The target was a DUF4031 domain-containing protein from Actinomycetota.

Target sequence, possibly a single domain of the protein: MSVYVDQLIDYGETARKRRLPDTRWCHLTADTRQELHRFAARIGLRRTWFQDPVVSGKPWPAKPGSPHARMWHYDLTPGKRAAAIRAGAIEITNTEMSAVMNKEGR

Starting nanobody, numbered sequentially along the chain like the target: QVQLVETGGGSVQAGDSLTLSCAASERLSDFPFLGWYRQVPGKEREPVAALKTANGKTNYADSVEGRFTISRDNAKNTMYLRMSSLKPEDTAVYYCAAVRYDDDDDPKWYWGQGTQVTVSS

Predicted structure:
């Protein structure tokens, strides 16, 4: 059972142009929802931070079986990303994360 | 086994009010998402109203905002769609929907069988 983190996305230049706060985030996902939630709890994430398109998608939930519906994850700050790596998450590229999230049957 | 049963559909005239009911076989508070959808023949099922049970927040399609109200009665395990100022374009089969996680933390969608609403001018 594997847990994955991707690369941080830096909004710094876009944020500076628009006078928005600097933010950097990555994604945390796993092979199964159960393993993801167990892992997230070990690194101090709250279950309510879970992003599940078929339940909490806005303005309406994603259609079950759609590509968007497979993209369930947690968003990580840089500090939580470091904690995830220390706890055993596998570092992957953003392209590899897209492949993980698009896997059929997810 | 979760079951949802719609009632309250029928034929009415433009400007009338109608309330749809959806009785659930289990507690509505167990479902993070409750909603009403509708479908006109030949078109895809579309969302009409939503209720998030954790905070009570609602959302409505633009075409029904201010005319329709989703609500629930937890003691009766029943959700409602109160429809006022009905228009011919509201004619459709209406479905209630609910979503919860199963024992494997997978989201499961449940649908009613649908109830016809017909609005004549």
């Amino acid at each position: 059972m594997s847990v994955y983190v991707d690369q941080l996305i830096d909004y710094g230049e876009t944020a500076r142009k628009r006078r928005l706060p600097d933010t950097r985030w990555c994604h945390l996902t796993a092979d199964t929802r159960q393993e993801l939630h167990r892992f997230a709890a070990r690194i101090g994430l709250r279950r309510t931070w879970f992003q599940d398109p078929v339940v909490s998608g806005k303005p309406w939930p994603a259609k079950p079986g759609s590509p968007h519906a497979r993209m369930w994850h947690y968003d990580l700050t840089p500090g939580k990303r470091a904690a995830a790596i220390r706890a055993g998450a596998i570092e992957i590229t953003n392209t590899e994360m897209s492949a993980v999230m698009n896997k059929e049957g997810r | 086994q979760v079951q949802l049963v719609e009632t309250g559909g029928g034929s009415v005239q433009a400007g009338d009010s109608l309330t749809l009911s959806c009785a659930a076989s289990e507690r509505l508070s167990d479902f993070p998402f409750l909603g009403w959808y509708r479908q006109v023949p030949g078109k895809e099922r579309e969302p009409v109203a939503a209720l998030k049970t954790a905070n009570g927040k609602t959302n409505y399609a633009d075409s029904v905002e201010g005319r329709f109200t989703i609500s629930r009665d937890n003691a009766k395990n029943t959700m409602y769609l109160r429809m006022s100022s009905l228009k011919p374009e509201d004619t459709a089969v209406y479905y209630c929907a609910a979503v919860r996680y199963d024992d494997d933390d997978d989201p499961k969608w449940y649908w009613g069988q649908g109830t016809q609403v017909t609005v004549s001018s």

All structures and binding outcomes described here were predicted by computation, not measured.

The first mutant was D106E+P107K, in the nanobody's CDR3. D106 had only grazed target R33, whereas P107 had rested against target R33 and V54. As a variant of the starting parent sequence, it was predicted to be a far weaker binder. No reliable complex emerged. Lysine may have been unwelcome beside an arginine and a valine, or proline's rigidity may have been missed, but the two mutations could not be judged separately.

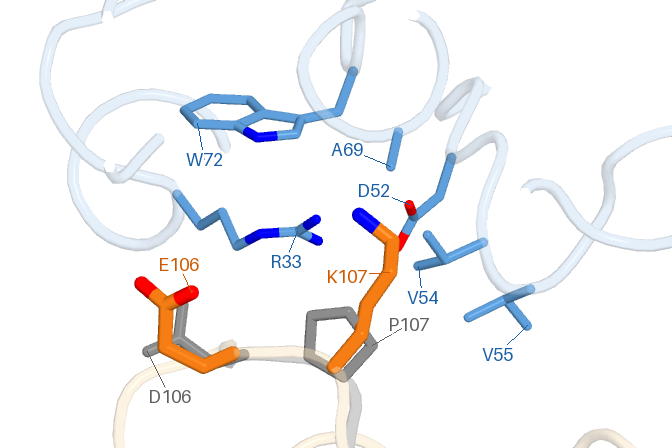
D106E+P107K is laid onto the parent's pose near target R33, D52, V54 and V55, with old side chains gray, new ones orange and target residues blue. Dashes in these pictures mark polar contacts in a single prediction; the discussion ignores those that don't recur across predictions.

In Y101G+D106E, the same glutamate was paired with removal of a CDR3 tyrosine that had hydrogen-bonded to target D52 and lain against D52 and V55. The change seemed to hurt predicted binding badly, leaving the binding mode uncertain. Glycine offers neither a ring nor a hydroxyl, although D106E may also have contributed.

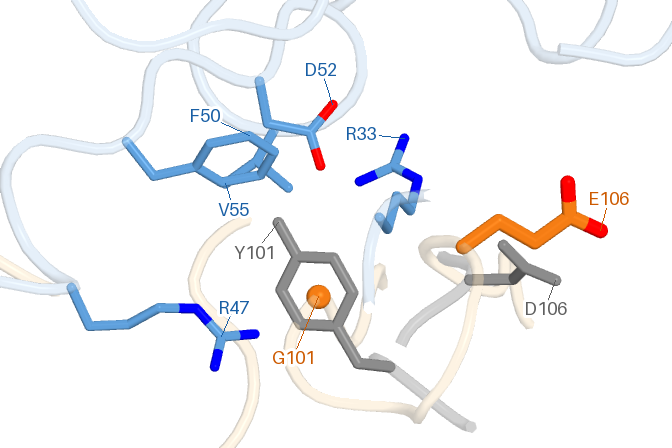
Y101G+D106E is shown with target R33, D52 and V55.

Y101W+D106T altered the same two residues, the tyrosine on target D52 and V55 and the aspartate near target R33. Modelled binding was greatly diminished, and the nanobody could not be placed with confidence. Tryptophan is aromatic but larger, with a differently positioned hydrogen-bond donor, so it may have fitted poorly. The threonine's share was unknown.

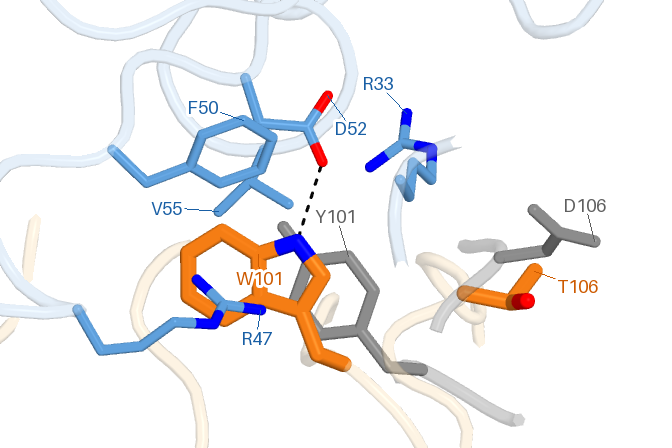
Y101W+D106T is shown with target R33, D52 and V55.

N59F+D105S spanned two loops. N59, in CDR2, had hydrogen-bonded to the backbone of target P59 and touched W60, while D105, in CDR3, had leaned on target H37. This mutant was a weaker predicted binder than the parent sequence and gave no dependable structure. Losing either the amide's hydrogen bond or the aspartate's charge could have been responsible.

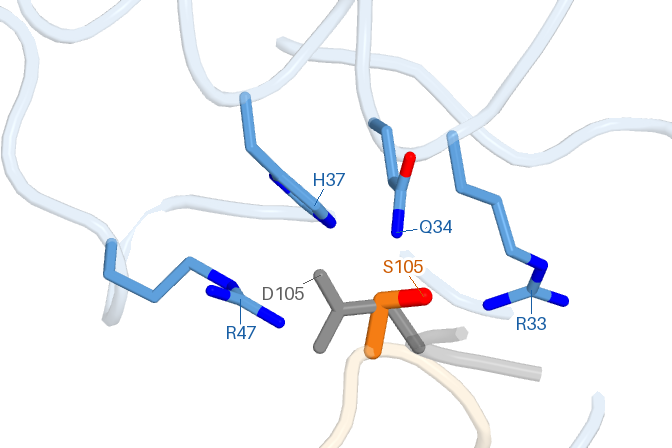
D105S is shown with target R33, H37 and R47.

W109F reduced the size of a CDR3 ring that had lain against target P61 and P64. The change seemed to hurt computed binding, and the complex was too uncertain to interpret. Aromatic rings stack well on prolines, and in this parent the smaller ring may have covered them less effectively.

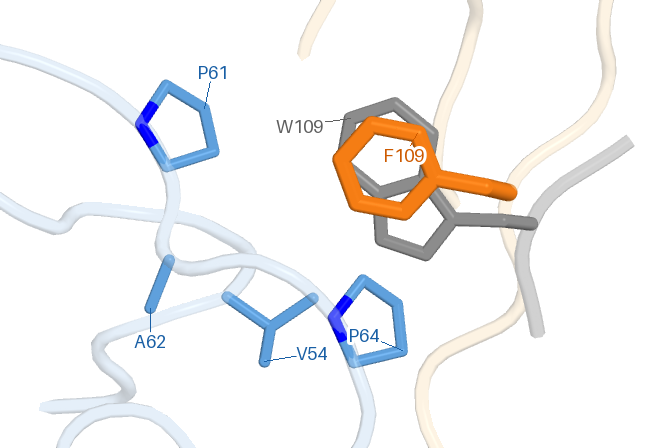
W109F is shown with target V54, P61 and P64.

Y101H was examined alone, again replacing the tyrosine that met target D52 and V55. Predicted binding was sharply diminished, with no trustworthy placement. Histidine can donate a hydrogen bond, but it is shorter and more polar, which suggested that tyrosine's reach or broad ring mattered.

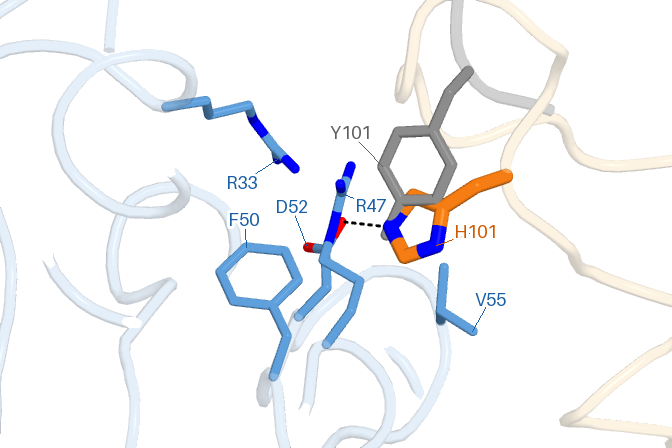
Y101H is shown with target D52 and V55.

K52R changed a CDR2 lysine that had merely brushed target S56. The mutant was predicted to be a stronger binder and became the parent sequence. The arginine hydrogen-bonded to the backbone of target V55, G57 and P59. Elsewhere, nanobody W109 gained a hydrogen bond to the backbone of target V54, and D105 left target H37. Since the charge was unchanged, the benefit probably came from the guanidinium group, whose spread of donors can engage neighbouring carbonyls along a loop.

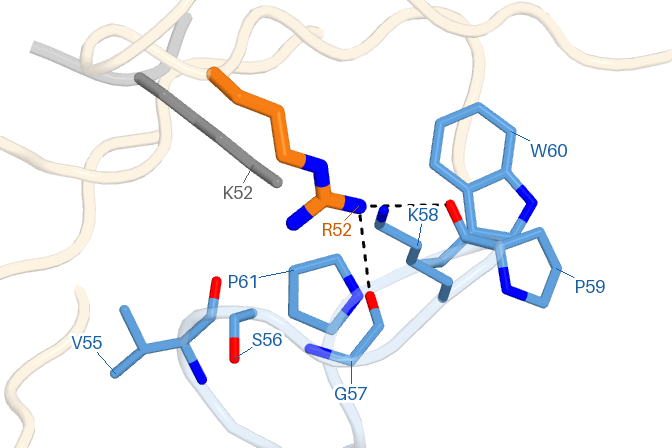
K52R is shown with target V55, S56, G57 and P59.

V99Y enlarged a CDR3 valine that had sat against target V55. The change seemed very harmful to predicted binding, and no convincing complex formed. A long, rigid ring with a polar tip may have been too much for this nonpolar spot.

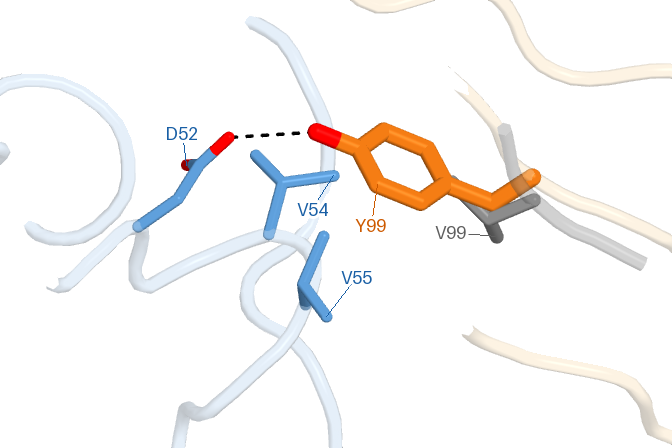
V99Y is shown with target D52, V54 and V55.

K57E reversed the charge of a CDR2 lysine that had no consistent contact with the target. Computed binding was essentially unaffected, and the mutation was not retained. The glutamate did form a salt bridge with target K58. Exposed ion pairs often yield little, because both partners give up favourable interactions with water, and that may have applied here.

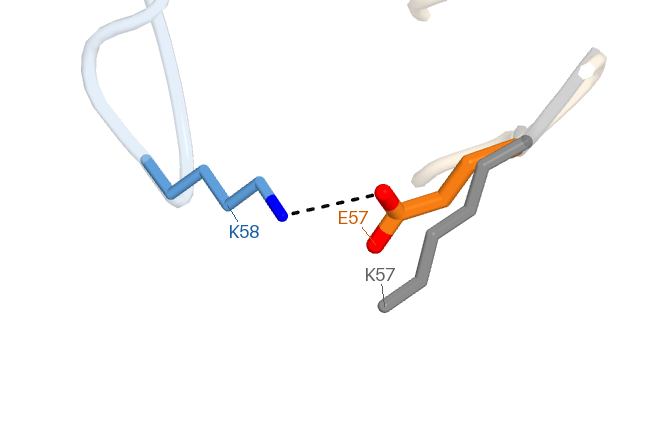
K57E is shown with target K58.

A50M+Y101L replaced the CDR2 alanine lying against target W60 along with the tyrosine at target D52 and V55. Relative to the parent sequence, it was expected to bind far more weakly, and its position on the target was unresolved. Methionine may have crowded W60, and leucine could not hydrogen-bond to D52. Either might have accounted for the loss.

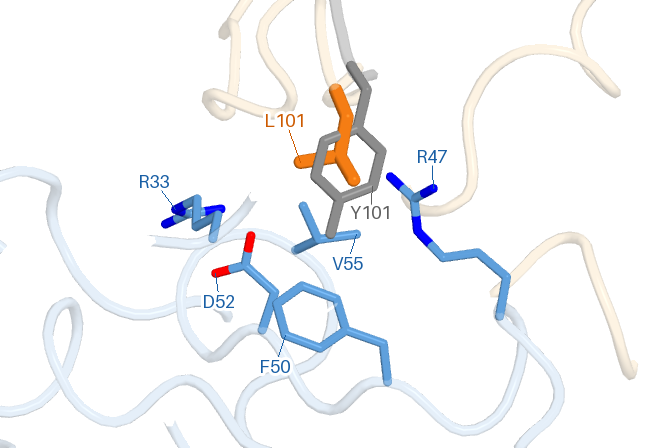
Y101L is shown with target D52 and V55.

W109F was then tried in the parent containing R52, where the tryptophan touched target P61 and hydrogen-bonded to the backbone of V54. The change seemed to help predicted binding and was carried forward. Phenylalanine could not make that bond, but nestled against target V54, P61 and P64. Nanobody R52 also settled against target S56, while N59 lost its bond to the backbone of target P59. The same mutation had thus given opposite results in two parents, perhaps because R52 held the target loop in a way that suited a compact, nonpolar ring.

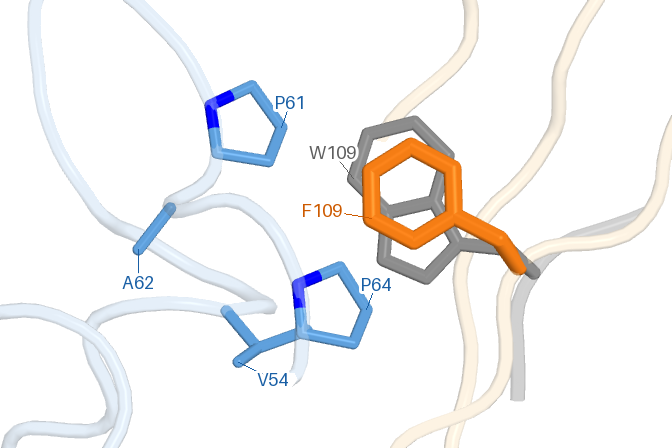
W109F is shown with target V54, P61, A62 and P64.

F33V removed a CDR1 ring that had pressed against target P61. Modelled binding was diminished. Valine still reached P61, and nanobody N59 regained its bond to the backbone of target P59 and its contact with W60. The contacts alone did not explain the decline, though valine probably covered less of the proline.

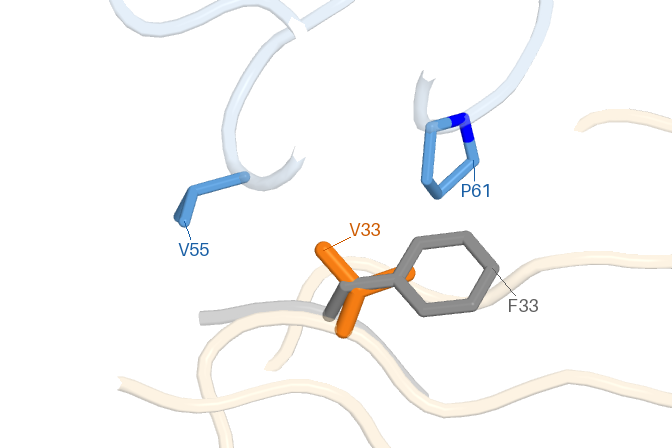
F33V is shown with target V55 and P61.

D105A neutralized an aspartate that, in the current parent sequence, formed a salt bridge with target R47. The mutant was a weaker predicted binder. Alanine only skimmed target R33 and Q34, and nanobody Y101 no longer lay snugly against target D52. Unlike the pair introduced by K57E, this salt bridge appeared useful, possibly because it also steadied CDR3.

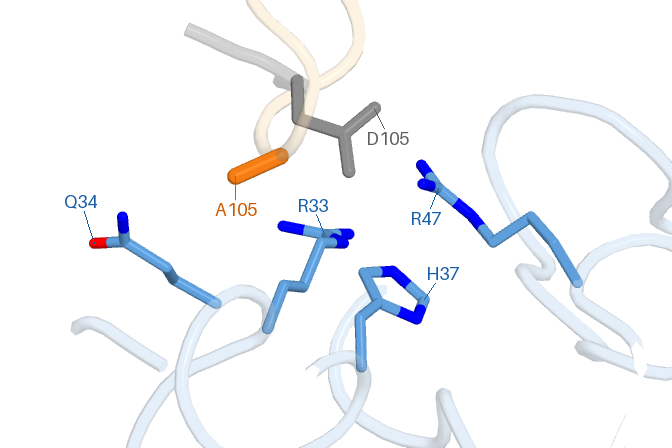
D105A is shown with target R33, Q34 and R47.

F109Y added a hydroxyl to the ring lying among target V54, P61 and P64. The change seemed to hurt computed binding severely. Of those partners, tyrosine kept only P64, although nanobody N59 recovered its bond to the backbone of target P59. The hydroxyl probably found no place on this nonpolar surface and displaced the ring.

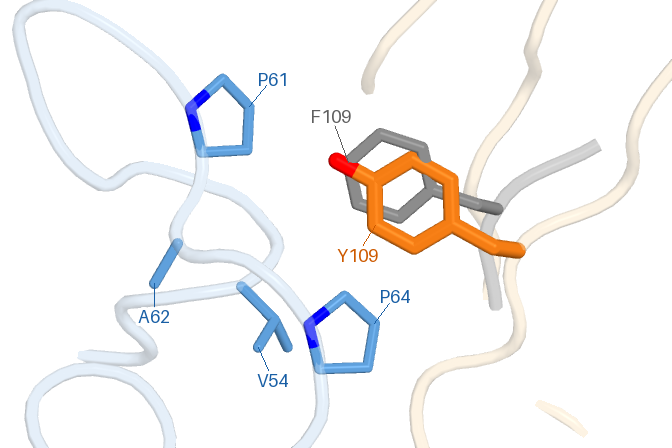
F109Y is shown with target V54, P61 and P64.

V99L+D106L put leucines in place of a valine touching target V54 and V55 and an aspartate barely reaching target R33. Predicted binding was enhanced, and this mutant became the parent sequence. L99 kept the valine's contacts and extended to target P61, while L106 remained at the margin of R33. Nanobody P107 gained target V55, and F109 lost V54. Leucine at 99 may have filled space that tyrosine could not fit, but neither mutation was tested alone, so the credit belonged to the pair.

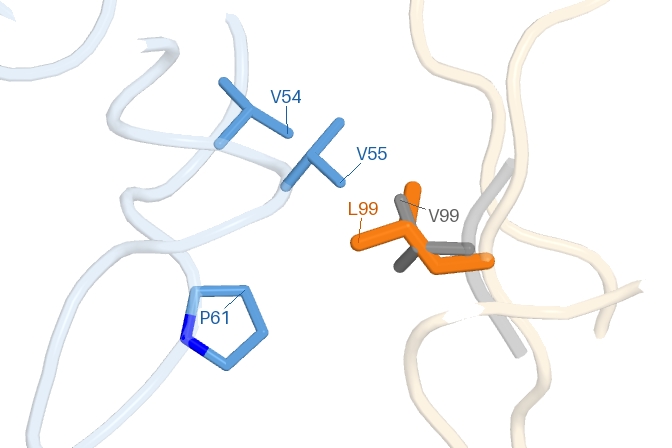
V99L is shown with target V54, V55 and P61.

N59Y+L106W placed aromatic rings at two lightly engaged positions. N59 had by now only glancing contact with target P59 and W60, as had L106 with target R33. Compared with the parent sequence, the mutant was predicted to bind more weakly. Yet Y59 lay against target K58 and P59, and W106 against target R33 and R106. These added contacts did not explain the result, and neither ring could be singled out.

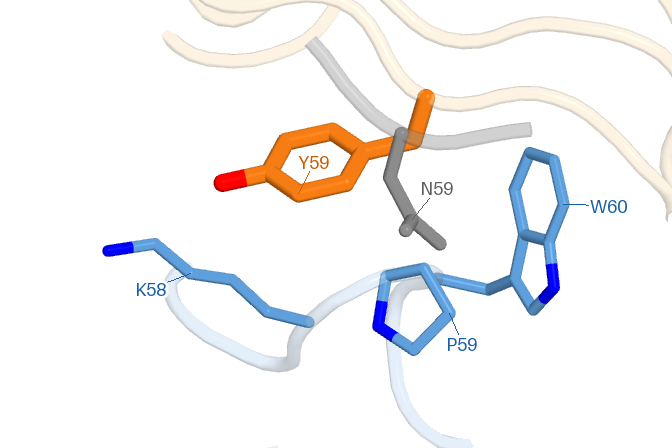
N59Y is shown with target K58, P59 and W60.

Y101H was revisited in this parent, where the tyrosine still hydrogen-bonded to target D52 and touched D52 and V55. The change again seemed to hurt predicted binding greatly. Histidine reproduced those interactions, while nanobody D105 came to rest against target R47 and P107 lost target V55. So modest a rearrangement hardly explained the large decline. The smaller ring may have made the same contacts less well.

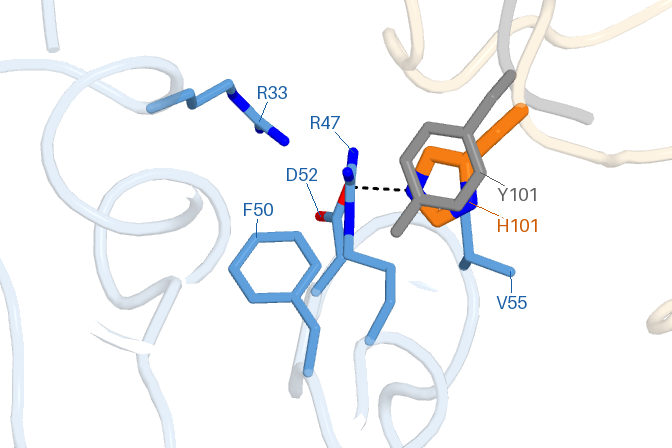
Y101H is shown with target R47, D52 and V55.

F109H made polar the ring that covered target P61 and P64. Modelled binding was strongly diminished. Histidine hydrogen-bonded to the backbone of target V54 and kept P64, but lost P61. Nanobody L99 parted from target V54 and P107 from target V55, while N59 bonded again to the backbone of target P59. As with tyrosine here, polar bonds apparently did not repay the loss of nonpolar contact.

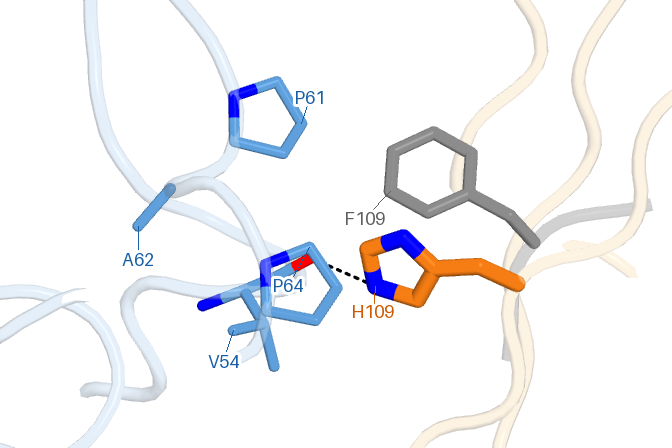
F109H is shown with target V54, P61 and P64.

Y101D put an acid in place of the tyrosine bonded to target D52 and lying on V55. The mutant was expected to be a far weaker binder than its parent. Aspartate kept only V55, nanobody D105 lost its salt bridge with target R47, and L99 lost target P61. Gains appeared between nanobody N59 and the backbone of target P59, the backbone of nanobody D103 and target R47, and nanobody L106 and target R33. Repulsion from target D52, together with loss of the ring, probably outweighed them.

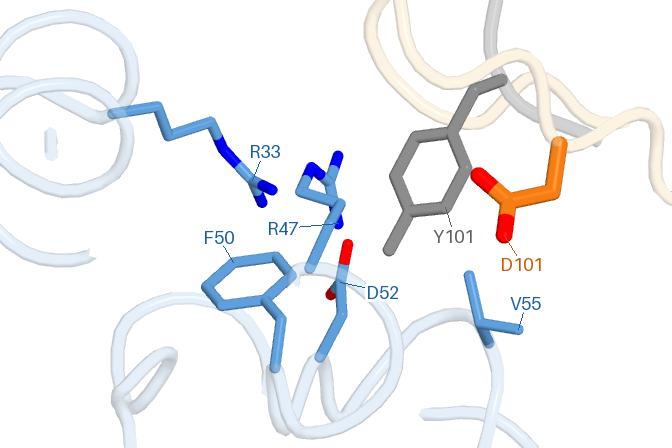
Y101D is shown with target R47, D52 and V55.

The best design overall was K52R+V99L+D106L+W109F. It was predicted to bind far better than the starting nanobody, with moderate confidence in its modelled interface.

Final sequence: QVQLVETGGGSVQAGDSLTLSCAASERLSDFPFLGWYRQVPGKEREPVAALRTANGKTNYADSVEGRFTISRDNAKNTMYLRMSSLKPEDTAVYYCAALRYDDDDLPKFYWGQGTQVTVSS

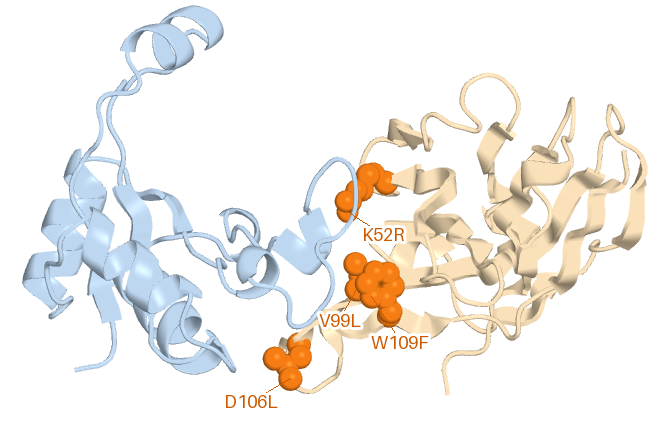
The final complex is shown with the target pale blue, the nanobody pale orange and the side chains that differ from the start as orange spheres.

The predictions favored a binder that covered the target's valine- and proline-rich stretch from V54 to P64 with well-fitted nonpolar side chains. In the nanobody, L99 and P107 met target V54 and V55, and P32 added contact with V55. Nanobody P47 and A50 lay against target W60, while F33 and F109 covered target P61, with F109 extending to P64. Phenylalanine was preferred to valine at 33, and to tryptophan at 109 once R52 was present.

Three polar interactions complemented this surface: arginine at nanobody position 52 for the backbone of target V55 and G57, tyrosine at 101 for target D52, and aspartate at 105 for target R47. The predictions argued against replacing Y101, neutralizing D105, putting tyrosine at 99, or placing tyrosine or histidine at 109. An extra salt bridge from position 57 and a pair of rings at 59 and 106 brought no predicted benefit, so the fit of the central side chains appeared to matter more than additional contacts around them.